Nanobody design against a bacterial DUF3795 domain-containing protein

The target is a bacterial DUF3795 domain-containing protein, or possibly one domain of it.

Target sequence: MKEMISFCGLTCHKCPIYLVTREKDSKKQRQIRAEIAQKINEIYKEKMKAEDITDCDGCKAEGARLFSGCKKCEIRKCAKGKAIENCAYCNEYPCGKLEKFFATDTEAKARLDVIRSRLI

Starting nanobody (VHH), numbered sequentially like the target: QVQLVESGGGLVQPGGSLRLSCAASGIDLRYVTVGWYRQAPGKQRELVARSGRRGATEYADSVKGRFTISRDNDKSTVYLQMNSLKPEDTAVYYCNIVFLTMSNLGPLESWGQGTQVTVSS

In silico complex, binder last:
Amino acid sequence: MKEMISFCGLTCHKCPIYLVTREKDSKKQRQIRAEIAQKINEIYKEKMKAEDITDCDGCKAEGARLFSGCKKCEIRKCAKGKAIENCAYCNEYPCGKLEKFFATDTEAKARLDVIRSRLI
Amino acid sequence: QVQLVESGGGLVQPGGSLRLSCAASGIDLRYVTVGWYRQAPGKQRELVARSGRRGATEYADSVKGRFTISRDNDKSTVYLQMNSLKPEDTAVYYCNIVFLTMSNLGPLESWGQGTQVTVSS
């Protein structure tokens, strides 16, 4: 599977929402989306259905379908506005938005730290 | 690092009120579920109140109408207003946050150290 590193250092190619978009069996796809919705409902006290888990082609895909979390992401909007490959290329790295995100995903931080260390 | 620090506990008479605070650092509260749990000696930790990221609330039946969870996302603080306190509310109260990791949608939780609430005549 091709590696897809997002603006913030997440790996879109391992994201359940991206992966289920690629499922060709519609019955299996609906089942996986129901499981994703159940997790969101349990954790966030929401009332999502399988139908609410929509297509996502990855946060850097041009003209592509994006799940609502990617559409609303302030890190994605900032990086696109600066026309940078990812946040490791930003002069303000690591900014306050990233630091809050990195508190929840240390592997994403490690990936961007490696990328940034090579930009000399 | 996510850190949660509770305050506002203490000794209070039955019928009294207390307001617990939980200062959160290293996390944006807009994207998490926040909650208060309590544990009395020799008992399991139980849910008291929970607030979803879109404002849905859940309360234990034993505290409905007496306790109110709230949060100030700009100040990164979670509150529990406790009114009409009873001896059975005596416990250590813990602040909690939970969210799904974006990489694999796995739950992660963080807990505070707890604050003692004692209701006695």

Every structure and outcome here is a computed prediction, and none is a laboratory measurement.

The first variant is D28E, in the binder's CDR1, where the aspartate rests against target K100. Its predicted effect on binding is essentially nil. The longer glutamate forms a salt bridge with K100, but an exposed ion pair competes with water, which may explain the lack of gain. The starting design remains the template, meaning the best design so far, on which each variant is built.

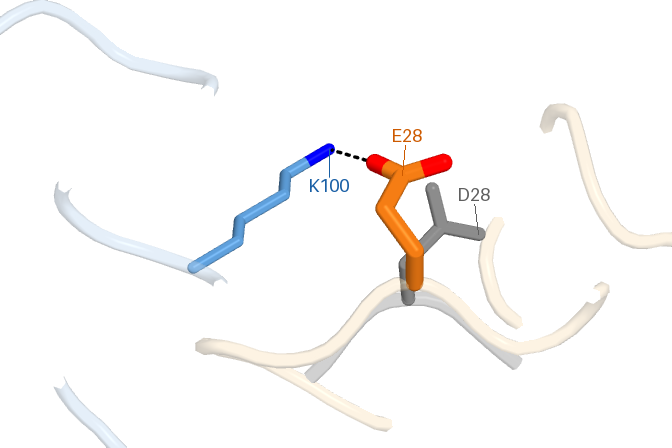
D28E beside target K100, with the old side chain in gray, the new one in orange and target residues in blue. Only one of the repeated predictions is pictured each time, with dashes for its possible hydrogen bonds; only those that persist from model to model count as bonds in the text.

L105W changes a CDR3 leucine that contacts P16 and I36 on the target's helices. What it does, in the model, is strengthen binding. The tryptophan keeps those partners, reaches target I17 and I40, and makes a backbone hydrogen bond to K39. Binder M102 and S103 gain backbone hydrogen bonds to target D105, and I27 meets target T104, while V98, F99 and L100 each give up some packing. The large ring probably covers this hydrophobic patch more fully than leucine can. L105W joins the template.

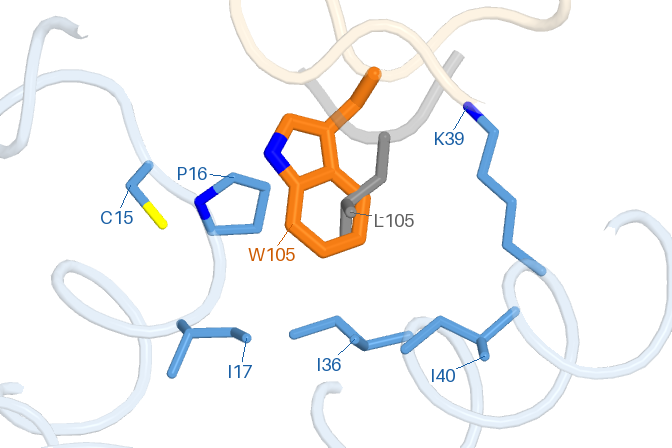
L105W with target C15, P16, I17, I36, K39 and I40.

R53L replaces a CDR2 arginine that lies against target Y44 and E46 and forms a salt bridge with the latter. It is expected to leave the binder about as potent as the template. Leucine loses E46 but stays against Y44, and the two backbones share a hydrogen bond. Either the salt bridge is worth little or the backbone bond makes up for it. R53 stays.

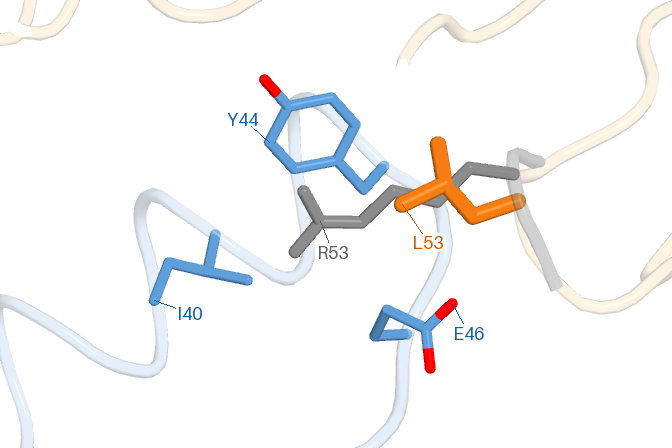
R53L with target I40, Y44 and E46.

F99A removes a CDR3 aromatic ring that touches target T104. The predicted effect on binding is favorable. Alanine still reaches T104, binder V98 regains target I43, and binder T101 now contacts target D105 and hydrogen-bonds to the backbone of T104. The contact of I27 with T104 and the hydrogen bond from W105 to K39 are lost. A plausible reading is that the ring was keeping the neighboring loop residues from settling onto the target. F99A is carried forward.

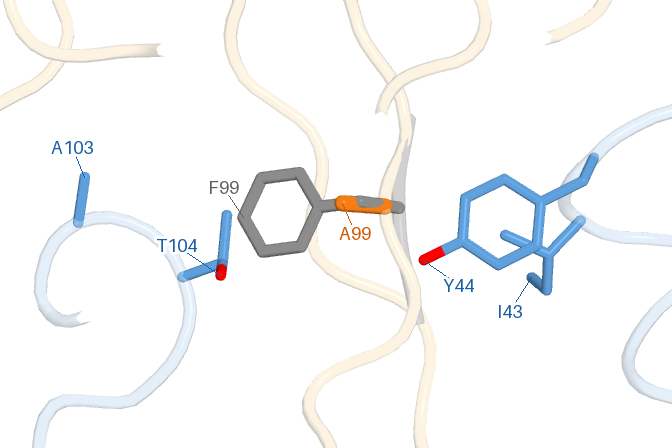
F99A with target I43, Y44, A103 and T104.

L100R alters the next CDR3 residue, a leucine that sits against target K39, I43 and Y44 and makes a backbone hydrogen bond to Y44. Predicted binding falls sharply. The model can no longer place the binder with confidence, so new contacts cannot be read. A positive charge is probably a poor match for a largely nonpolar site bordered by a lysine. The template keeps L100.

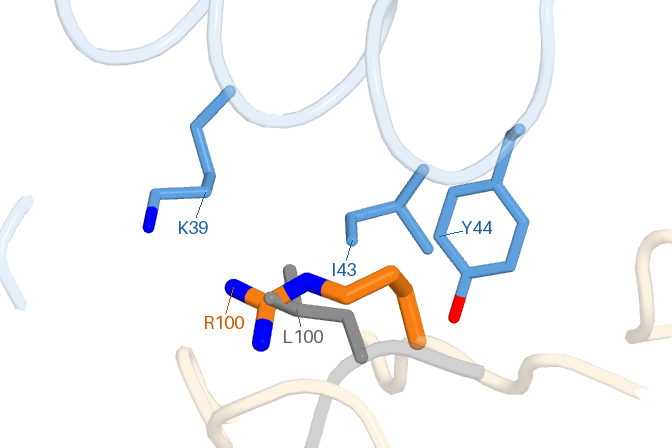
L100R laid onto the template's pose, with target K39, I43 and Y44.

I27K changes a CDR1 isoleucine that only grazes target K100, A103 and T104. It is predicted to make the binder less potent than the template. The lysine does contact T104, but in CDR3 V98 loses target I43 and L100 loses K39. A positive charge near target K100 may shift the binder slightly, though the contacts do not establish that. I27 is retained.

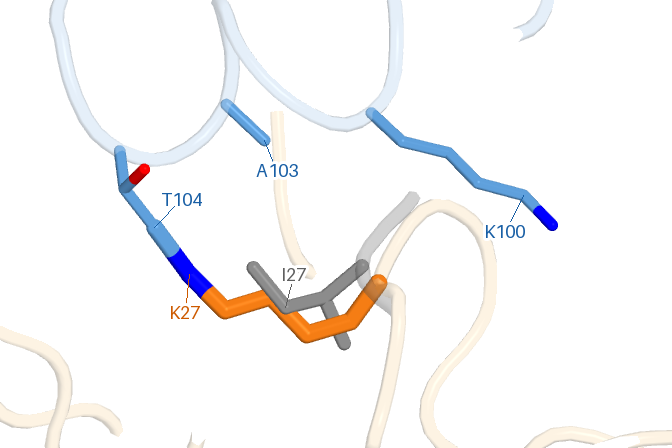
I27K with target K100, A103 and T104.

L108W enlarges a leucine late in CDR3 that leans on target T104. The modelled effect on binding is positive. Tryptophan lies across both A103 and T104 and hydrogen-bonds to the backbone of A103. Binder A99 also picks up target Y44, while P107 leaves I43. An indole offers a broad face and a hydrogen bond donor, which likely suits this stretch of helix, where small side chains leave the backbone accessible. The template now carries L105W/F99A/L108W.

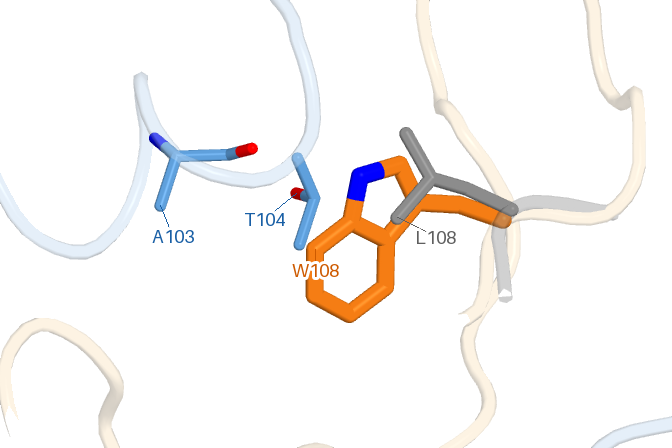
L108W with target A103 and T104.

A99F restores the original phenylalanine in this new background, where the alanine touches target Y44. What it does, by prediction, is weaken binding greatly. The ring contacts both Y44 and T104, and binder E58 gains a salt bridge with target K45. However, T101 loses its hold on target T104 and D105, and R53 loses the backbone hydrogen bond to Y44 that it makes in the current template. As in the earlier comparison, bulk at 99 seems to cost the neighbors more than it contributes itself. A99 stays.

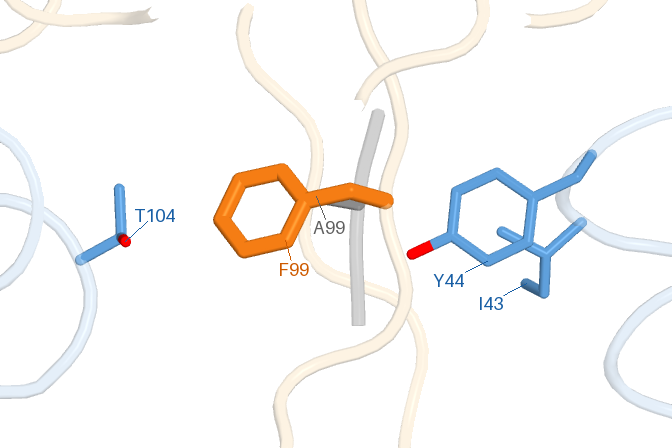
A99F with target I43, Y44 and T104.

W108V puts a small branched residue in place of the tryptophan that covers target A103 and T104 and bonds to the A103 backbone. The variant is expected to bind less well than the template. Valine touches only T104, and binder A99 shifts from target Y44 to T104. Like leucine, valine has no side-chain donor and does not engage A103, which supports the idea that the indole's reach and hydrogen bond matter. W108 is kept.

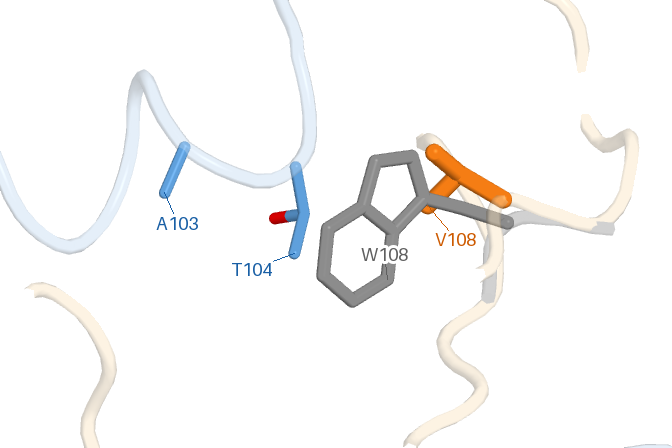
W108V with target A103 and T104.

R30D reverses the charge of a CDR1 arginine that forms a salt bridge with target E74. The computed effect on binding is neutral. The aspartate has no lasting contact with the target. Since neither losing the bridge nor introducing a like charge registers, this position probably lies at the solvent-exposed rim. The template is unchanged.

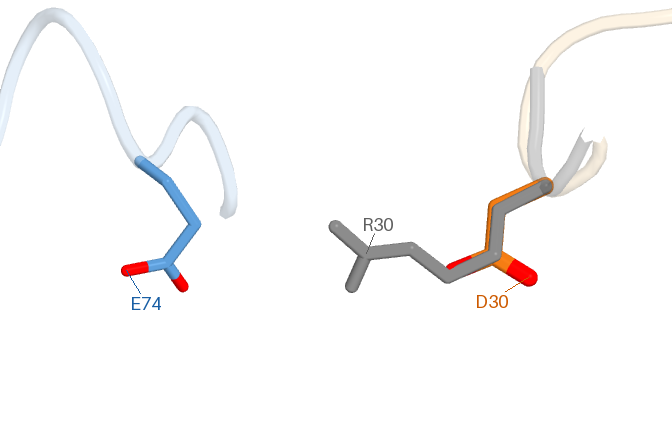
R30D with target E74.

R30L swaps the same arginine, the partner of target E74, for a nonpolar residue. In the prediction, it leaves binding much as it was. Leucine also finds no stable partner, although binder W105 adds a contact with target K39. With basic, acidic and hydrophobic residues all faring alike, the E74 salt bridge looks dispensable. R30 remains.

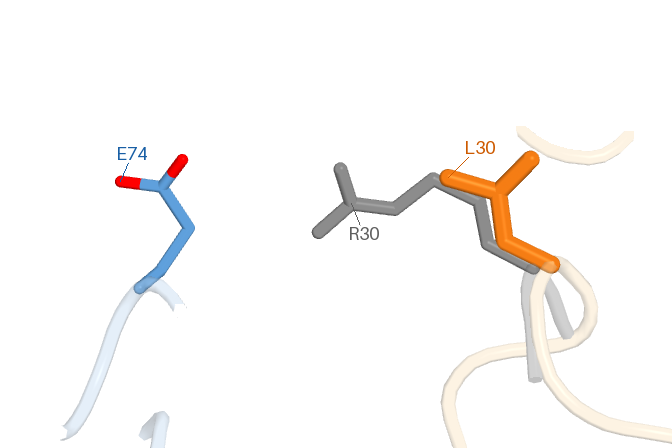
R30L with target E74.

L100D places an acid where the binder's leucine meets target K39, I43 and Y44. It is predicted to render the binder far less potent than the template. No reliable bound arrangement emerges. Aspartate could in principle pair with K39, yet it fares as poorly as arginine, so the problem is unlikely to be just the sign of the charge. Both mutations take a hydrophobic side chain away from I43 and Y44. L100 stays.

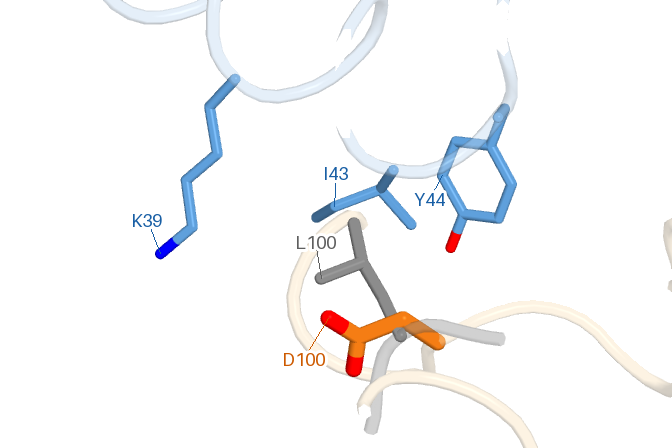
L100D laid onto the template's pose, with target K39, I43 and Y44.

W105L returns to leucine at the CDR3 position where tryptophan spans target P16, I17, I36 and I40. The predicted effect on binding is strongly unfavorable. Leucine holds only P16 and I36. Elsewhere, V98 loses target I43, and the hydrogen bonds from R53 to the Y44 backbone and from T101 to the T104 backbone disappear. New contacts of binder E58, L100 and M102, with target K45, I40 and F101 respectively, do not compensate. The tryptophan appears both to fill its own patch and to help seat the rest of the interface, and it is kept.

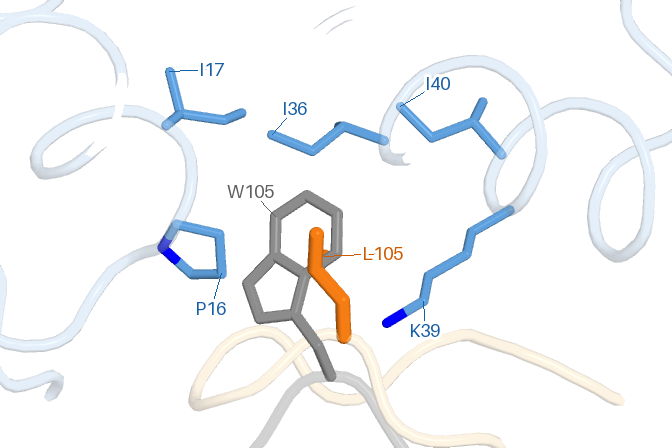
W105L with target P16, I17, I36, K39 and I40.

I27L is a conservative change to the CDR1 residue that brushes target K100, A103 and T104. What it does to modelled binding is very little. Leucine sits just as loosely near K100 and A103. Taken with I27K, this suggests that the exact aliphatic shape is unimportant here, while a positive charge is unwelcome. The template keeps I27.

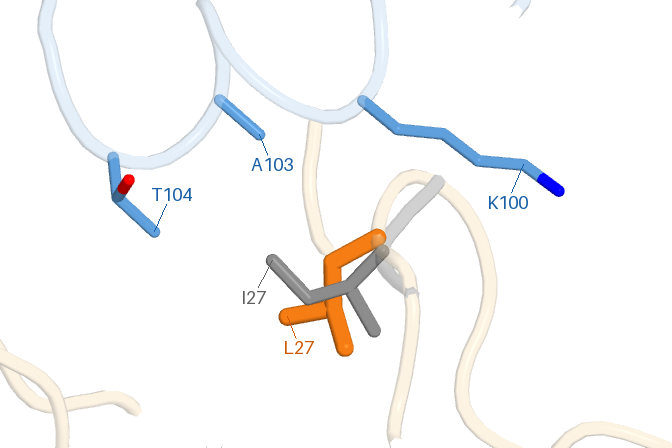
I27L with target K100, A103 and T104.

M102R changes a CDR3 methionine that contacts target L10 and makes a backbone hydrogen bond to target D105. The variant is expected to bind about as well as the template. Arginine preserves both interactions, and binder W105 gains target K39. The arginine's aliphatic stem can presumably stand in for methionine against L10, while the backbone bond needs no particular side chain. M102 is retained.

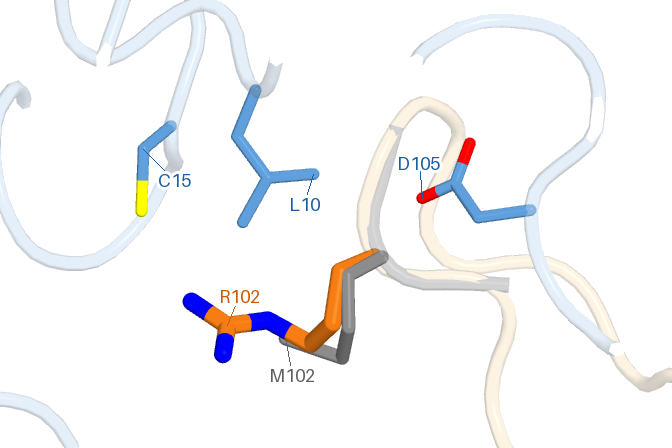
M102R with target L10, C15 and D105.

Y31G removes a CDR1 tyrosine that has only glancing contact with target Y44 and E74. The predicted effect on binding is negligible. Glycine remains marginally near Y44, and binder R30 loses its salt bridge with E74. The ring seems to contribute little, and the result agrees with the R30 variants that this bridge is not needed. Y31 stays.

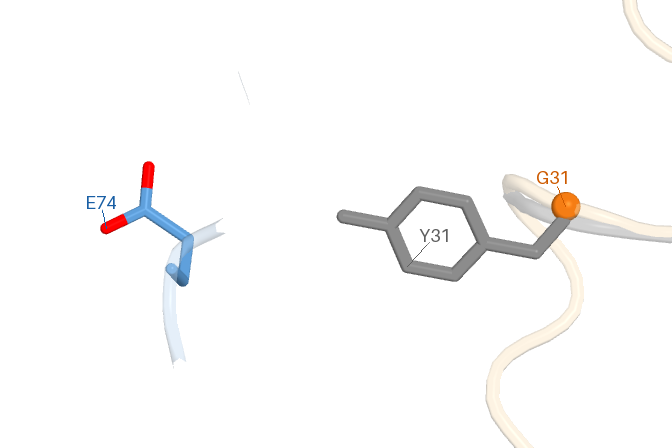
Y31G with target E74.

L100G strips away the binder side chain that rests on target K39, I43 and Y44. What it does, according to the model, is reduce binding drastically. Again the binder's position on the target becomes uncertain. Glycine adds no charge, so the simplest explanation for all three substitutions is the loss of leucine's hydrophobic packing, though extra loop flexibility may also hurt here. L100 is kept.

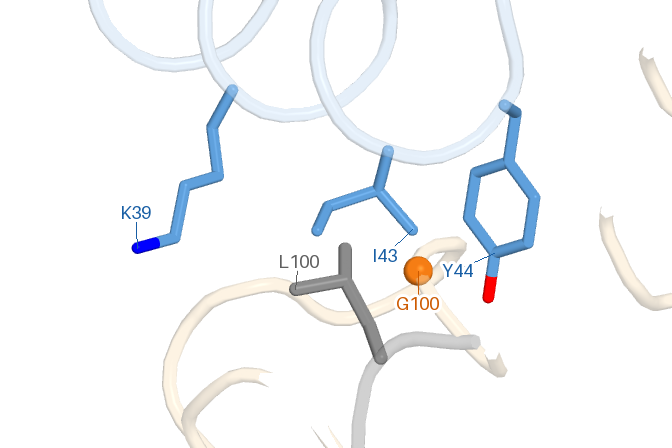
L100G laid onto the template's pose, with target K39, I43 and Y44.

M102W puts a large aromatic in place of the methionine that touches target L10 and bonds through its backbone to target D105. It is predicted to leave potency about level with the template. Tryptophan keeps both interactions and also reaches target Y44, to no evident benefit. Methionine, arginine and tryptophan all share the L10 contact and the backbone bond, which may be all this position needs to supply. The template is unchanged.

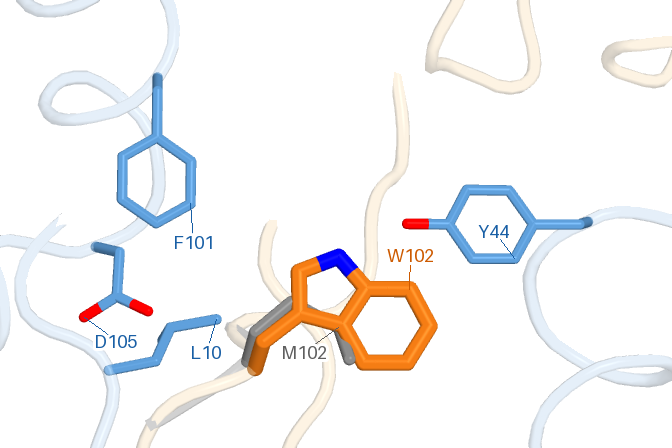
M102W with target L10, Y44, F101 and D105.

The best design overall is F99A/L105W/L108W, with all its mutations in CDR3. It is predicted to bind far better than the starting nanobody, and its interface is modelled with confidence.

Final sequence: QVQLVESGGGLVQPGGSLRLSCAASGIDLRYVTVGWYRQAPGKQRELVARSGRRGATEYADSVKGRFTISRDNDKSTVYLQMNSLKPEDTAVYYCNIVALTMSNWGPWESWGQGTQVTVSS

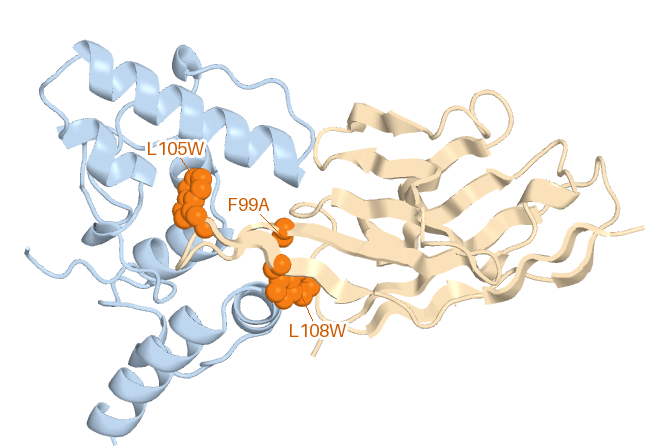
The final complex, with the target in pale blue, the binder in pale orange and the side chains that differ from the start as orange spheres.

Against this target, the predictions favor an interface carried by well-fitted hydrophobic residues in CDR3. Binder position 100 wants leucine against target K39, I43 and Y44, although no other sizable nonpolar residue was tried there. Position 105 wants tryptophan over target P16, I17, I36 and I40. Position 108 also wants tryptophan, covering target A103 and T104 and bonding to the A103 backbone. Position 99 should be small, apparently so that binder T101 can reach target T104 and D105. Hydrogen bonds from binder S103 and N104 to target D105, E107 and R111 complete the loop's modelled contacts, but those positions were not varied.

The predictions argue against a charge or glycine at binder position 100, phenylalanine at 99, smaller aliphatic residues at 105 or 108, and lysine at 27. Positions 28, 30, 31, 53 and 102 tolerate the substitutions tried, and adding or removing salt bridges to target K100, E74 or E46 makes little predicted difference. Extra contact is not enough by itself: the favored large side chains are those that cover the target's helices while letting the rest of CDR3 stay seated.